# Substitutions in a minibinder against a Paenibacillaceae regulator

The target is a regulator from Paenibacillaceae, or possibly one domain of it.

Target sequence: MARLLIVDDAAFTRRMLTDMLSGQHEICGEASNGLEAIEQYKRLKPDIVTMDITMPVMHGIEAMREILNYDEEAKVLILSAIGHRQKVLEAMQTGASDFVIKPFQKEQILDAVSRLV

Starting minibinder sequence: NNKKERVRIKILSLETKSGKEAFAIYMAYNGEEIDEKNPKAAFYDFRDALDFVLELIEKNSGKIVEVEAEDVEVDEEEIEEILRLAAENARQ

The two are predicted to dock like this:
Amino acid sequence: MARLLIVDDAAFTRRMLTDMLSGQHEICGEASNGLEAIEQYKRLKPDIVTMDITMPVMHGIEAMREILNYDEEAKVLILSAIGHRQKVLEAMQTGASDFVIKPFQKEQILDAVSRLV
Amino acid sequence: NNKKERVRIKILSLETKSGKEAFAIYMAYNGEEIDEKNPKAAFYDFRDALDFVLELIEKNSGKIVEVEAEDVEVDEEEIEEILRLAAENARQ
Repeated sequence: MARLLIVDDAAFTRRMLTDMLSGQHEICGEASNGLEAIEQYKRLKPDIVTMDITMPVMHGIEAMREILNYDEEAKVLILSAIGHRQKVLEAMQTGASDFVIKPFQKEQILDAVSRLV
Repeated sequence: NNKKERVRIKILSLETKSGKEAFAIYMAYNGEEIDEKNPKAAFYDFRDALDFVLELIEKNSGKIVEVEAEDVEVDEEEIEEILRLAAENARQ
């Protein structure tokens, strides 16, 4: 069981991820933008952050970079859409732990989170 | 390879100033734009909307599927119109 911070600017997506993950992990917080993500990371010290890179992408990658500067052990799982391969590569080069392509089924996101625990 | 059919599923989370919420689901194919006058479905209940979206993803599993969501502030009349349009579209 891991403590998860969910970052996505869309409420539907955050509620969907909570529904998929809360059976096996604790959703310890949410954030709707990169600045909030950084603040929540420092406050909550989650085990894993799920970061939706299709949210204003530069803010998401910048937020991840600042989180990693704060805690180089941070585990960030990025969520992306098909067709954003260059942004996924940028995030992985910046230090993301893994990625999942939307749309994902519950099993896919659970497996990805479990691999980072 | 891009020979497969492409489907976009877009969810709008609609909320009024009073906190009333609804969810509108739109679909577009093969690079076409989302037609805001043609919702595929709409619901007041989050569970109903989520179940519908997950079923759509499953029904289109042989295709390249993209799902996106957006929060939109609206008034109640806009919610009622969207639900009306979705009900009309379902009959066709």

All structures and effects described here are computational predictions, and binding has not been measured.

## Round 1. R6K and E66G

With R6K and E66G, the binder ranks about level with the starting design, which is retained. Position 6, in the first strand, makes no consistent target contact as arginine or lysine. E66, in the fourth strand, only grazes target I82, and glycine gives up that contact. Elsewhere, binder L54 settles against target M20, and binder I64 replaces V65 against target P103. Neither mutated side chain appears to contribute much to the interface.

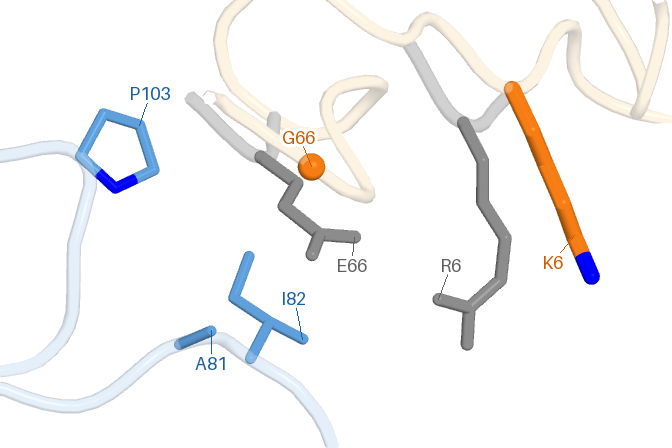
E66G and R6K are shown with target A81, I82 and P103, with old side chains in gray, new ones in orange and target residues in blue. The close-ups each come from a single predicted structure, whose polar contacts are dashed; a bond that most other predictions lack is treated as absent in the text.

## Round 2. F46P

F46P is predicted to impair binding severely. F46, in the binder's first helix, lies against target F12 and R15, whereas the proline variant cannot be placed reliably on the target. Proline removes the aromatic ring and lacks the amide hydrogen used in helical hydrogen bonds, so both lost packing and a disturbed helix may contribute.

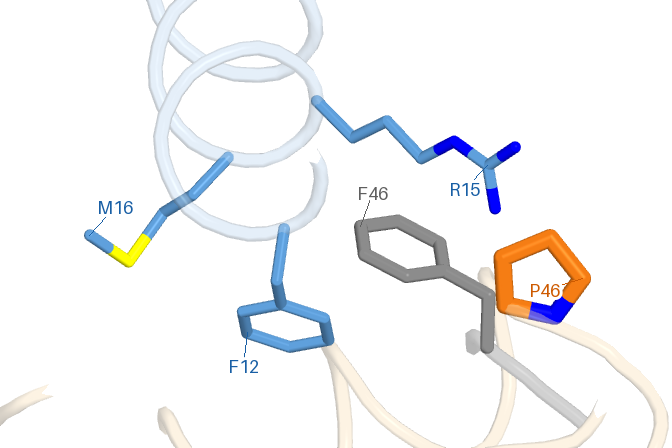
F46P is shown with target F12, R15 and M16.

## Round 3. F46I and V67I

The variant carrying F46I and V67I ranks lower than the starting design. Originally, F46 meets target F12 and R15, and fourth-strand V67 rests on target P103; the new contacts are uncertain. Both positions stay hydrophobic, which suggests that shape matters. Isoleucine may be a poor substitute for a flat ring at 46 or too bulky at 67, but the pair does not separate these effects.

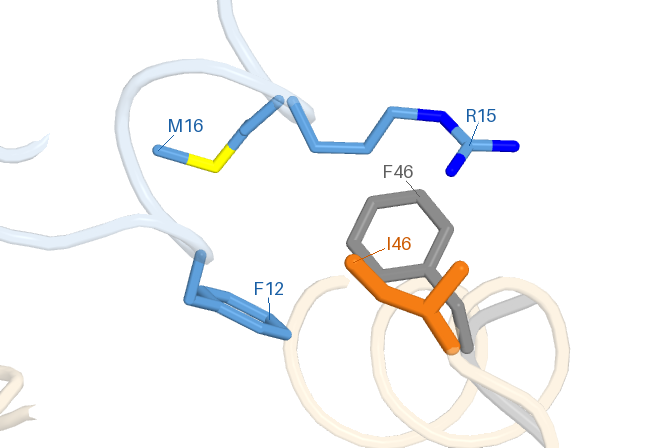
F46I is shown alongside target F12, R15 and M16.

## Round 4. F46W and D71R

Together, F46W and D71R are predicted to destabilize the complex greatly. D71, in the binder's fourth strand, contacts target A10 and A11 and hydrogen-bonds to the A11 backbone. Arginine reverses its charge and is much longer, while tryptophan enlarges the ring facing target F12 and R15. Either could disrupt the fit, and the variant has no dependable modelled arrangement that would show which.

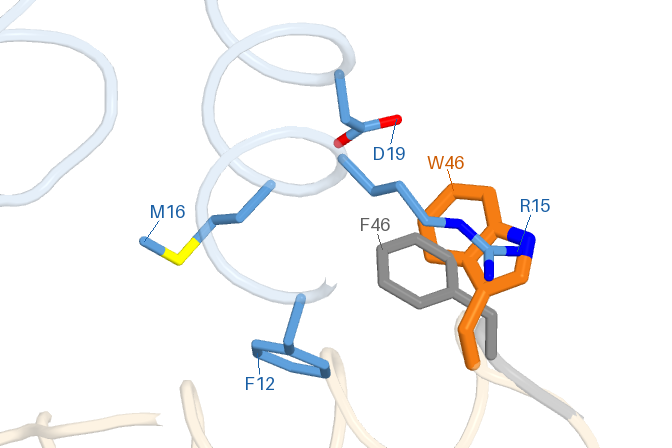
F46W is shown with target F12, R15, M16 and D19, with the variant superposed on the earlier design's pose.

## Round 5. L54K and A69G

Combining L54K with A69G is predicted to diminish binding sharply. L54, in the first helix, brushes target M20, and A69, in the fourth strand, lightly contacts target A10, F12 and T13. The variant's placement is unresolved. Lysine would bring a charge beside a nonpolar methionine, and glycine would remove a methyl group and could loosen the strand, so either may be responsible.

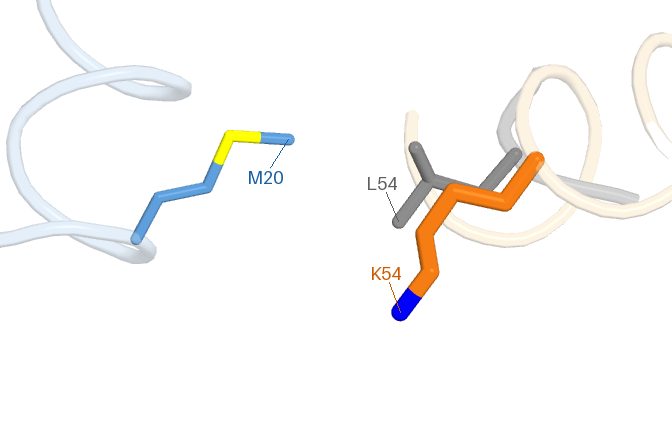
L54K is shown with target M20, with the variant overlaid on the earlier design's pose.

## Round 6. I11V

I11V is predicted to improve binding substantially, and this variant becomes the best design so far. Position 11, in the first strand, contacts target F12 both before and after the mutation, and binder A69 now also sits firmly against that ring. Valine keeps the β-branching that suits a strand but is one carbon smaller, which plausibly lets target F12 nestle closer to the binder's sheet. V11 is carried forward.

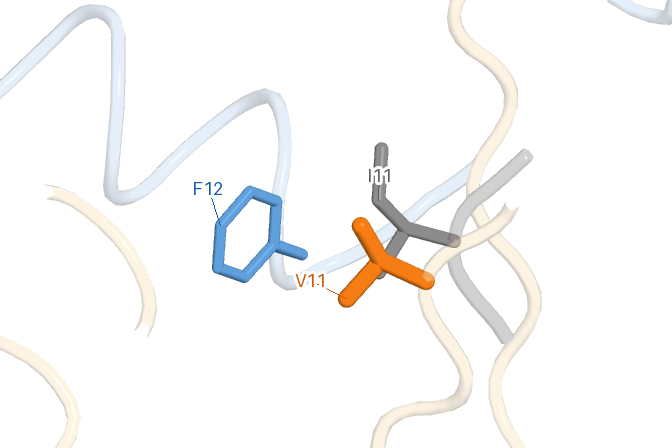
I11V is shown with target F12.

## Round 7. R47M

Adding R47M gives a variant that ranks lower than the best design so far. R47, in the first helix, forms a salt bridge with target D19. Methionine still reaches D19 but offers no complementary charge, and binder A69 loses its close contact with target F12. Touching this carboxylate therefore seems less valuable than pairing it with a positive group.

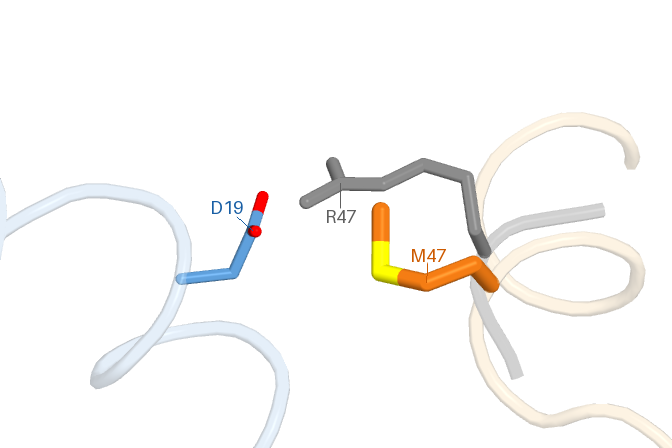
R47M is shown with target D19.

## Round 8. E21Q and F46K

The pair E21Q and F46K is predicted to be very harmful. E21, in the second strand, forms a salt bridge with target R15, which binder F46 also contacts along with target F12. No trustworthy binding mode emerges for the variant. Glutamine removes a negative charge and lysine replaces an aromatic ring with a positive group, probably making this patch less hospitable to the target's arginine. Their separate contributions are unknown.

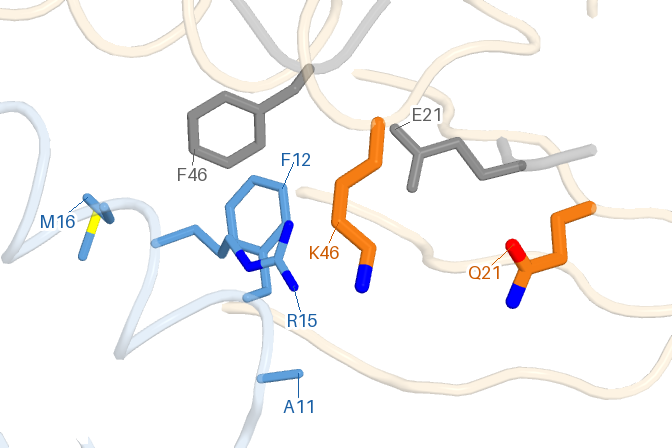
F46K and E21Q are shown with target A11, F12, R15 and M16.

## Round 9. D71E

D71E is predicted to destabilize the complex markedly. In the best design so far, D71 sits against target A11 and hydrogen-bonds to its backbone; with glutamate, the binder's position becomes uncertain. Because the charge is unchanged, the likely cause is geometry. An extra methylene could carry the carboxylate past a backbone partner that has little freedom to follow it.

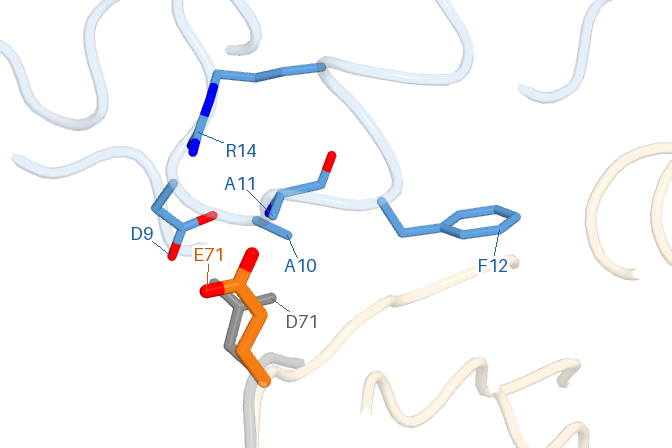
D71E is shown with target D9, A10, A11, F12 and R14, with the variant superposed on the earlier design's pose.

## Round 10. D71F

With D71F, the design ranks far lower than the best so far. The phenylalanine side chain cannot make aspartate's hydrogen bond to the target A11 backbone, and the model finds no reliable alternative fit. Together with the glutamate and arginine variants, this suggests that the site calls for a short hydrogen-bond acceptor.

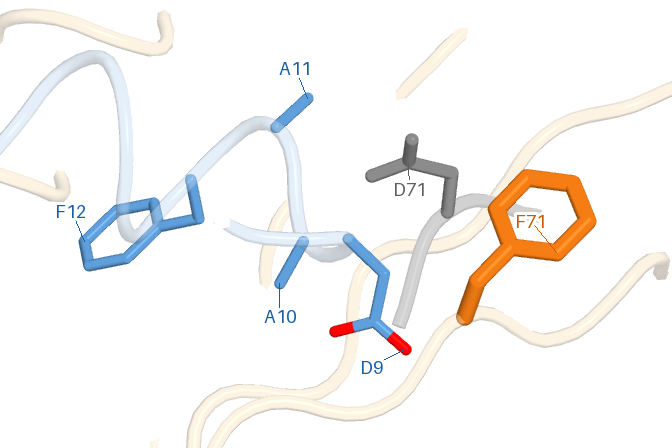
D71F is shown with target D9, A10, A11 and F12.

## Round 11. L54V and I57V

The mutations L54V and I57V are jointly predicted to impair binding. Both shorten side chains in the first helix. V54 loses the faint contacts that leucine makes with target M20 and Q105, while V57 keeps isoleucine's contact with target P103. Reduced reach at 54 is one possible cause, although valine also favors helices less than either original residue, and neither mutation is tested alone.

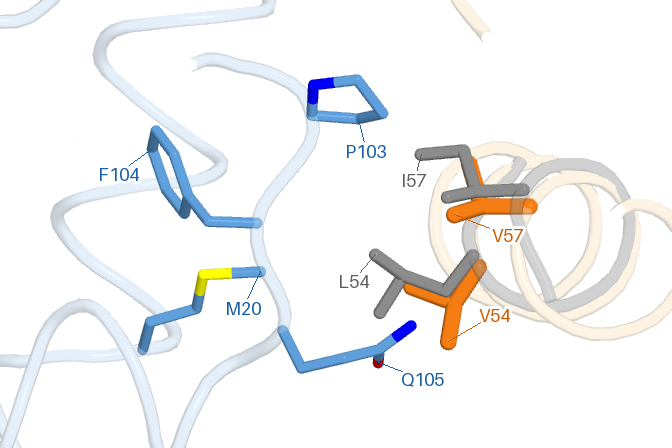
I57V and L54V are shown with target M20, P103, F104 and Q105.

## Round 12. F23D

F23D is predicted to diminish binding greatly. F23, in the second strand, belongs to the nonpolar cluster around target F12. The aspartate variant's contacts cannot be assigned with confidence, but the same binding mode would sacrifice aromatic packing and probably strip water from a carboxylate, which is costly without a polar partner.

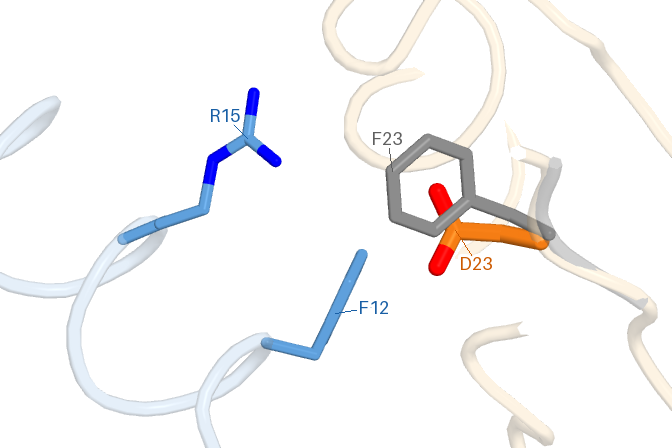
F23D is shown with target F12 and R15, with the variant overlaid on the earlier design's pose.

## Round 13. A22S and L50V

A variant with A22S and L50V ranks much lower than the best design so far. A22, in the second strand, has no persistent target contact, whereas L50, in the first helix, spans target F12, M16 and D19. The new complex is poorly defined. Shortening the central leucine is the more likely cause, though an effect of serine on the binder's fold cannot be excluded.

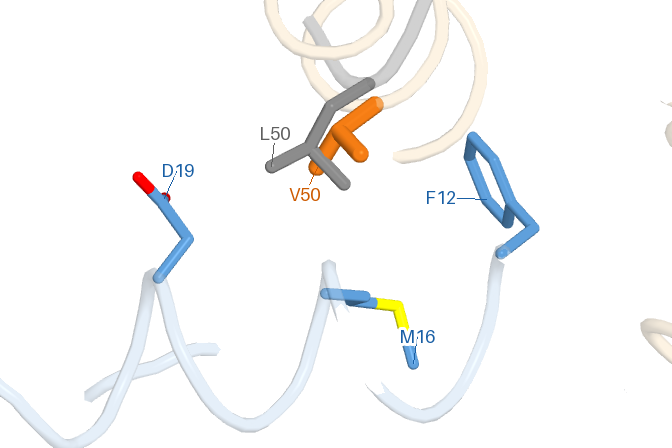
L50V is shown with target F12, M16 and D19, with the variant superposed on the earlier design's pose.

## Round 14. E21W and V65Y

Introducing E21W and V65Y is predicted to be strongly harmful. W21 loses glutamate's salt bridge to target R15 and finds no lasting contact in its place. In the fourth strand, Y65 gives up valine's packing against target P103 and only skims target I82. Binder I64 now meets P103, apparently without making up the difference. Both larger residues engage the target less than those they replace, so either could account for the decline.

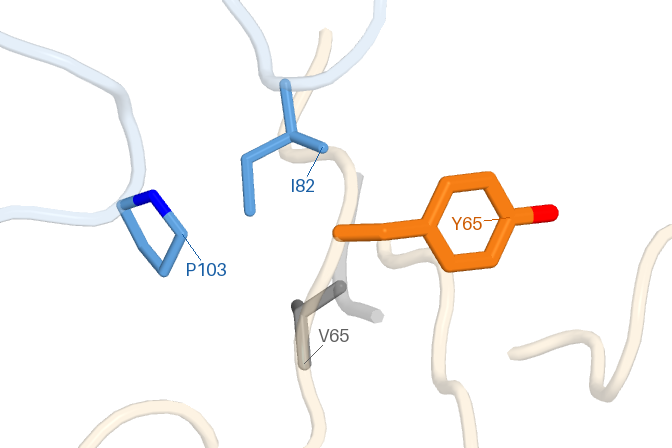
V65Y is shown with target I82 and P103.

## Round 15. L54D

L54D is predicted to impair binding severely. Leucine lies just within reach of target M20 and Q105, and aspartate holds no regular contact with the target. Losing such light contacts hardly explains so large an effect. A charge near the hydrophobic interface and aspartate's low helix propensity may add to the cost.

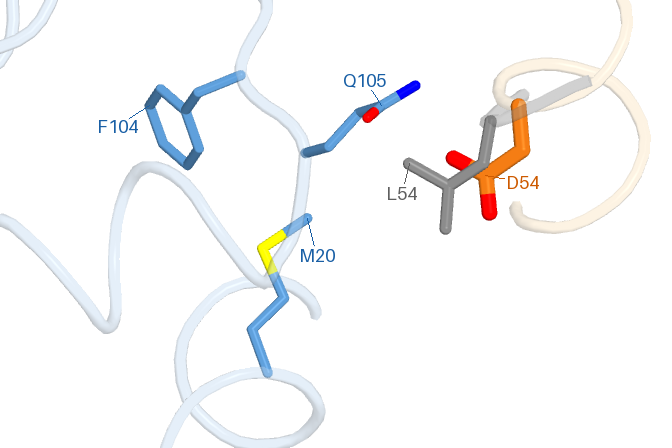
L54D is shown with target M20, F104 and Q105.

## Round 16. S13T and L54M

Together, S13T and L54M are predicted to boost binding, and both are kept. Position 13, in the first strand, only grazes target F12 as either serine or threonine. M54 turns leucine's marginal contacts with target M20 and Q105 into close packing, while binder A69 eases away from target F12. A longer, flexible, nonpolar side chain at 54 would fit the poorer results of the variants containing valine, aspartate or lysine there, but a contribution from T13 remains possible.

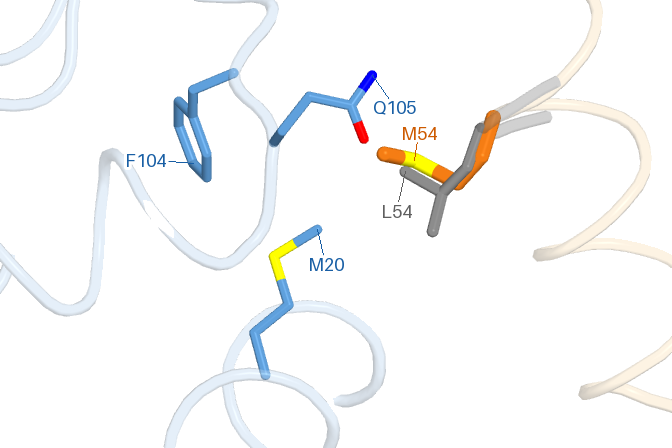
L54M is shown with target M20, F104 and Q105.

## Final design

The best design overall carries I11V, S13T and L54M. It ranks far higher than the starting design, and its interface is predicted with confidence.

Final sequence: NNKKERVRIKVLTLETKSGKEAFAIYMAYNGEEIDEKNPKAAFYDFRDALDFVMELIEKNSGKIVEVEAEDVEVDEEEIEEILRLAAENARQ

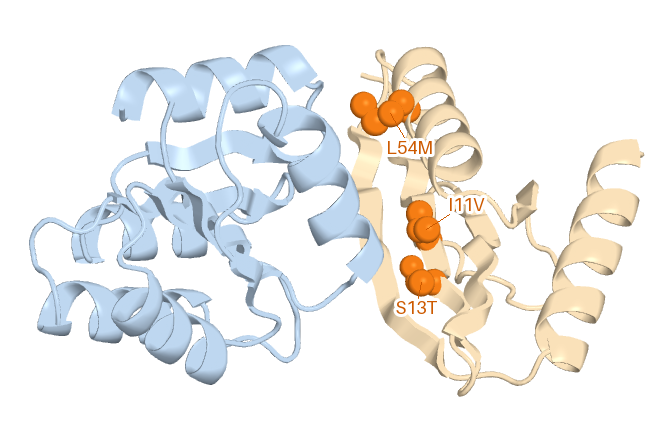
The whole final complex is shown with the target in pale blue, the binder in pale orange and the side chains that differ from the start as orange spheres.

## What the target wants from a binder

The predictions favor a closely fitted nonpolar pocket around target F12, formed by binder V11, F23, F46 and L50. Valine is preferred to isoleucine at 11, and phenylalanine is favored at 23 and 46. Leucine at 50 also reaches target M16 and D19. Beside this pocket, a long, uncharged residue such as methionine appears to suit position 54, facing target M20 and Q105. Aliphatic side chains complete the surface, with binder I57, V65 and V67 on target P103 and binder I64 on target I82, although their individual preferences are not isolated.

The favored polar contacts are aspartate at 71 for the target A11 backbone, arginine at 47 for target D19, and glutamate at 21 for target R15, the last supported only by paired mutations.

The predictions argue against placing charges at 23, 46 or 54, putting proline at 46, shortening the helix's contact residues, removing either salt bridge, or enlarging D71, even to glutamate.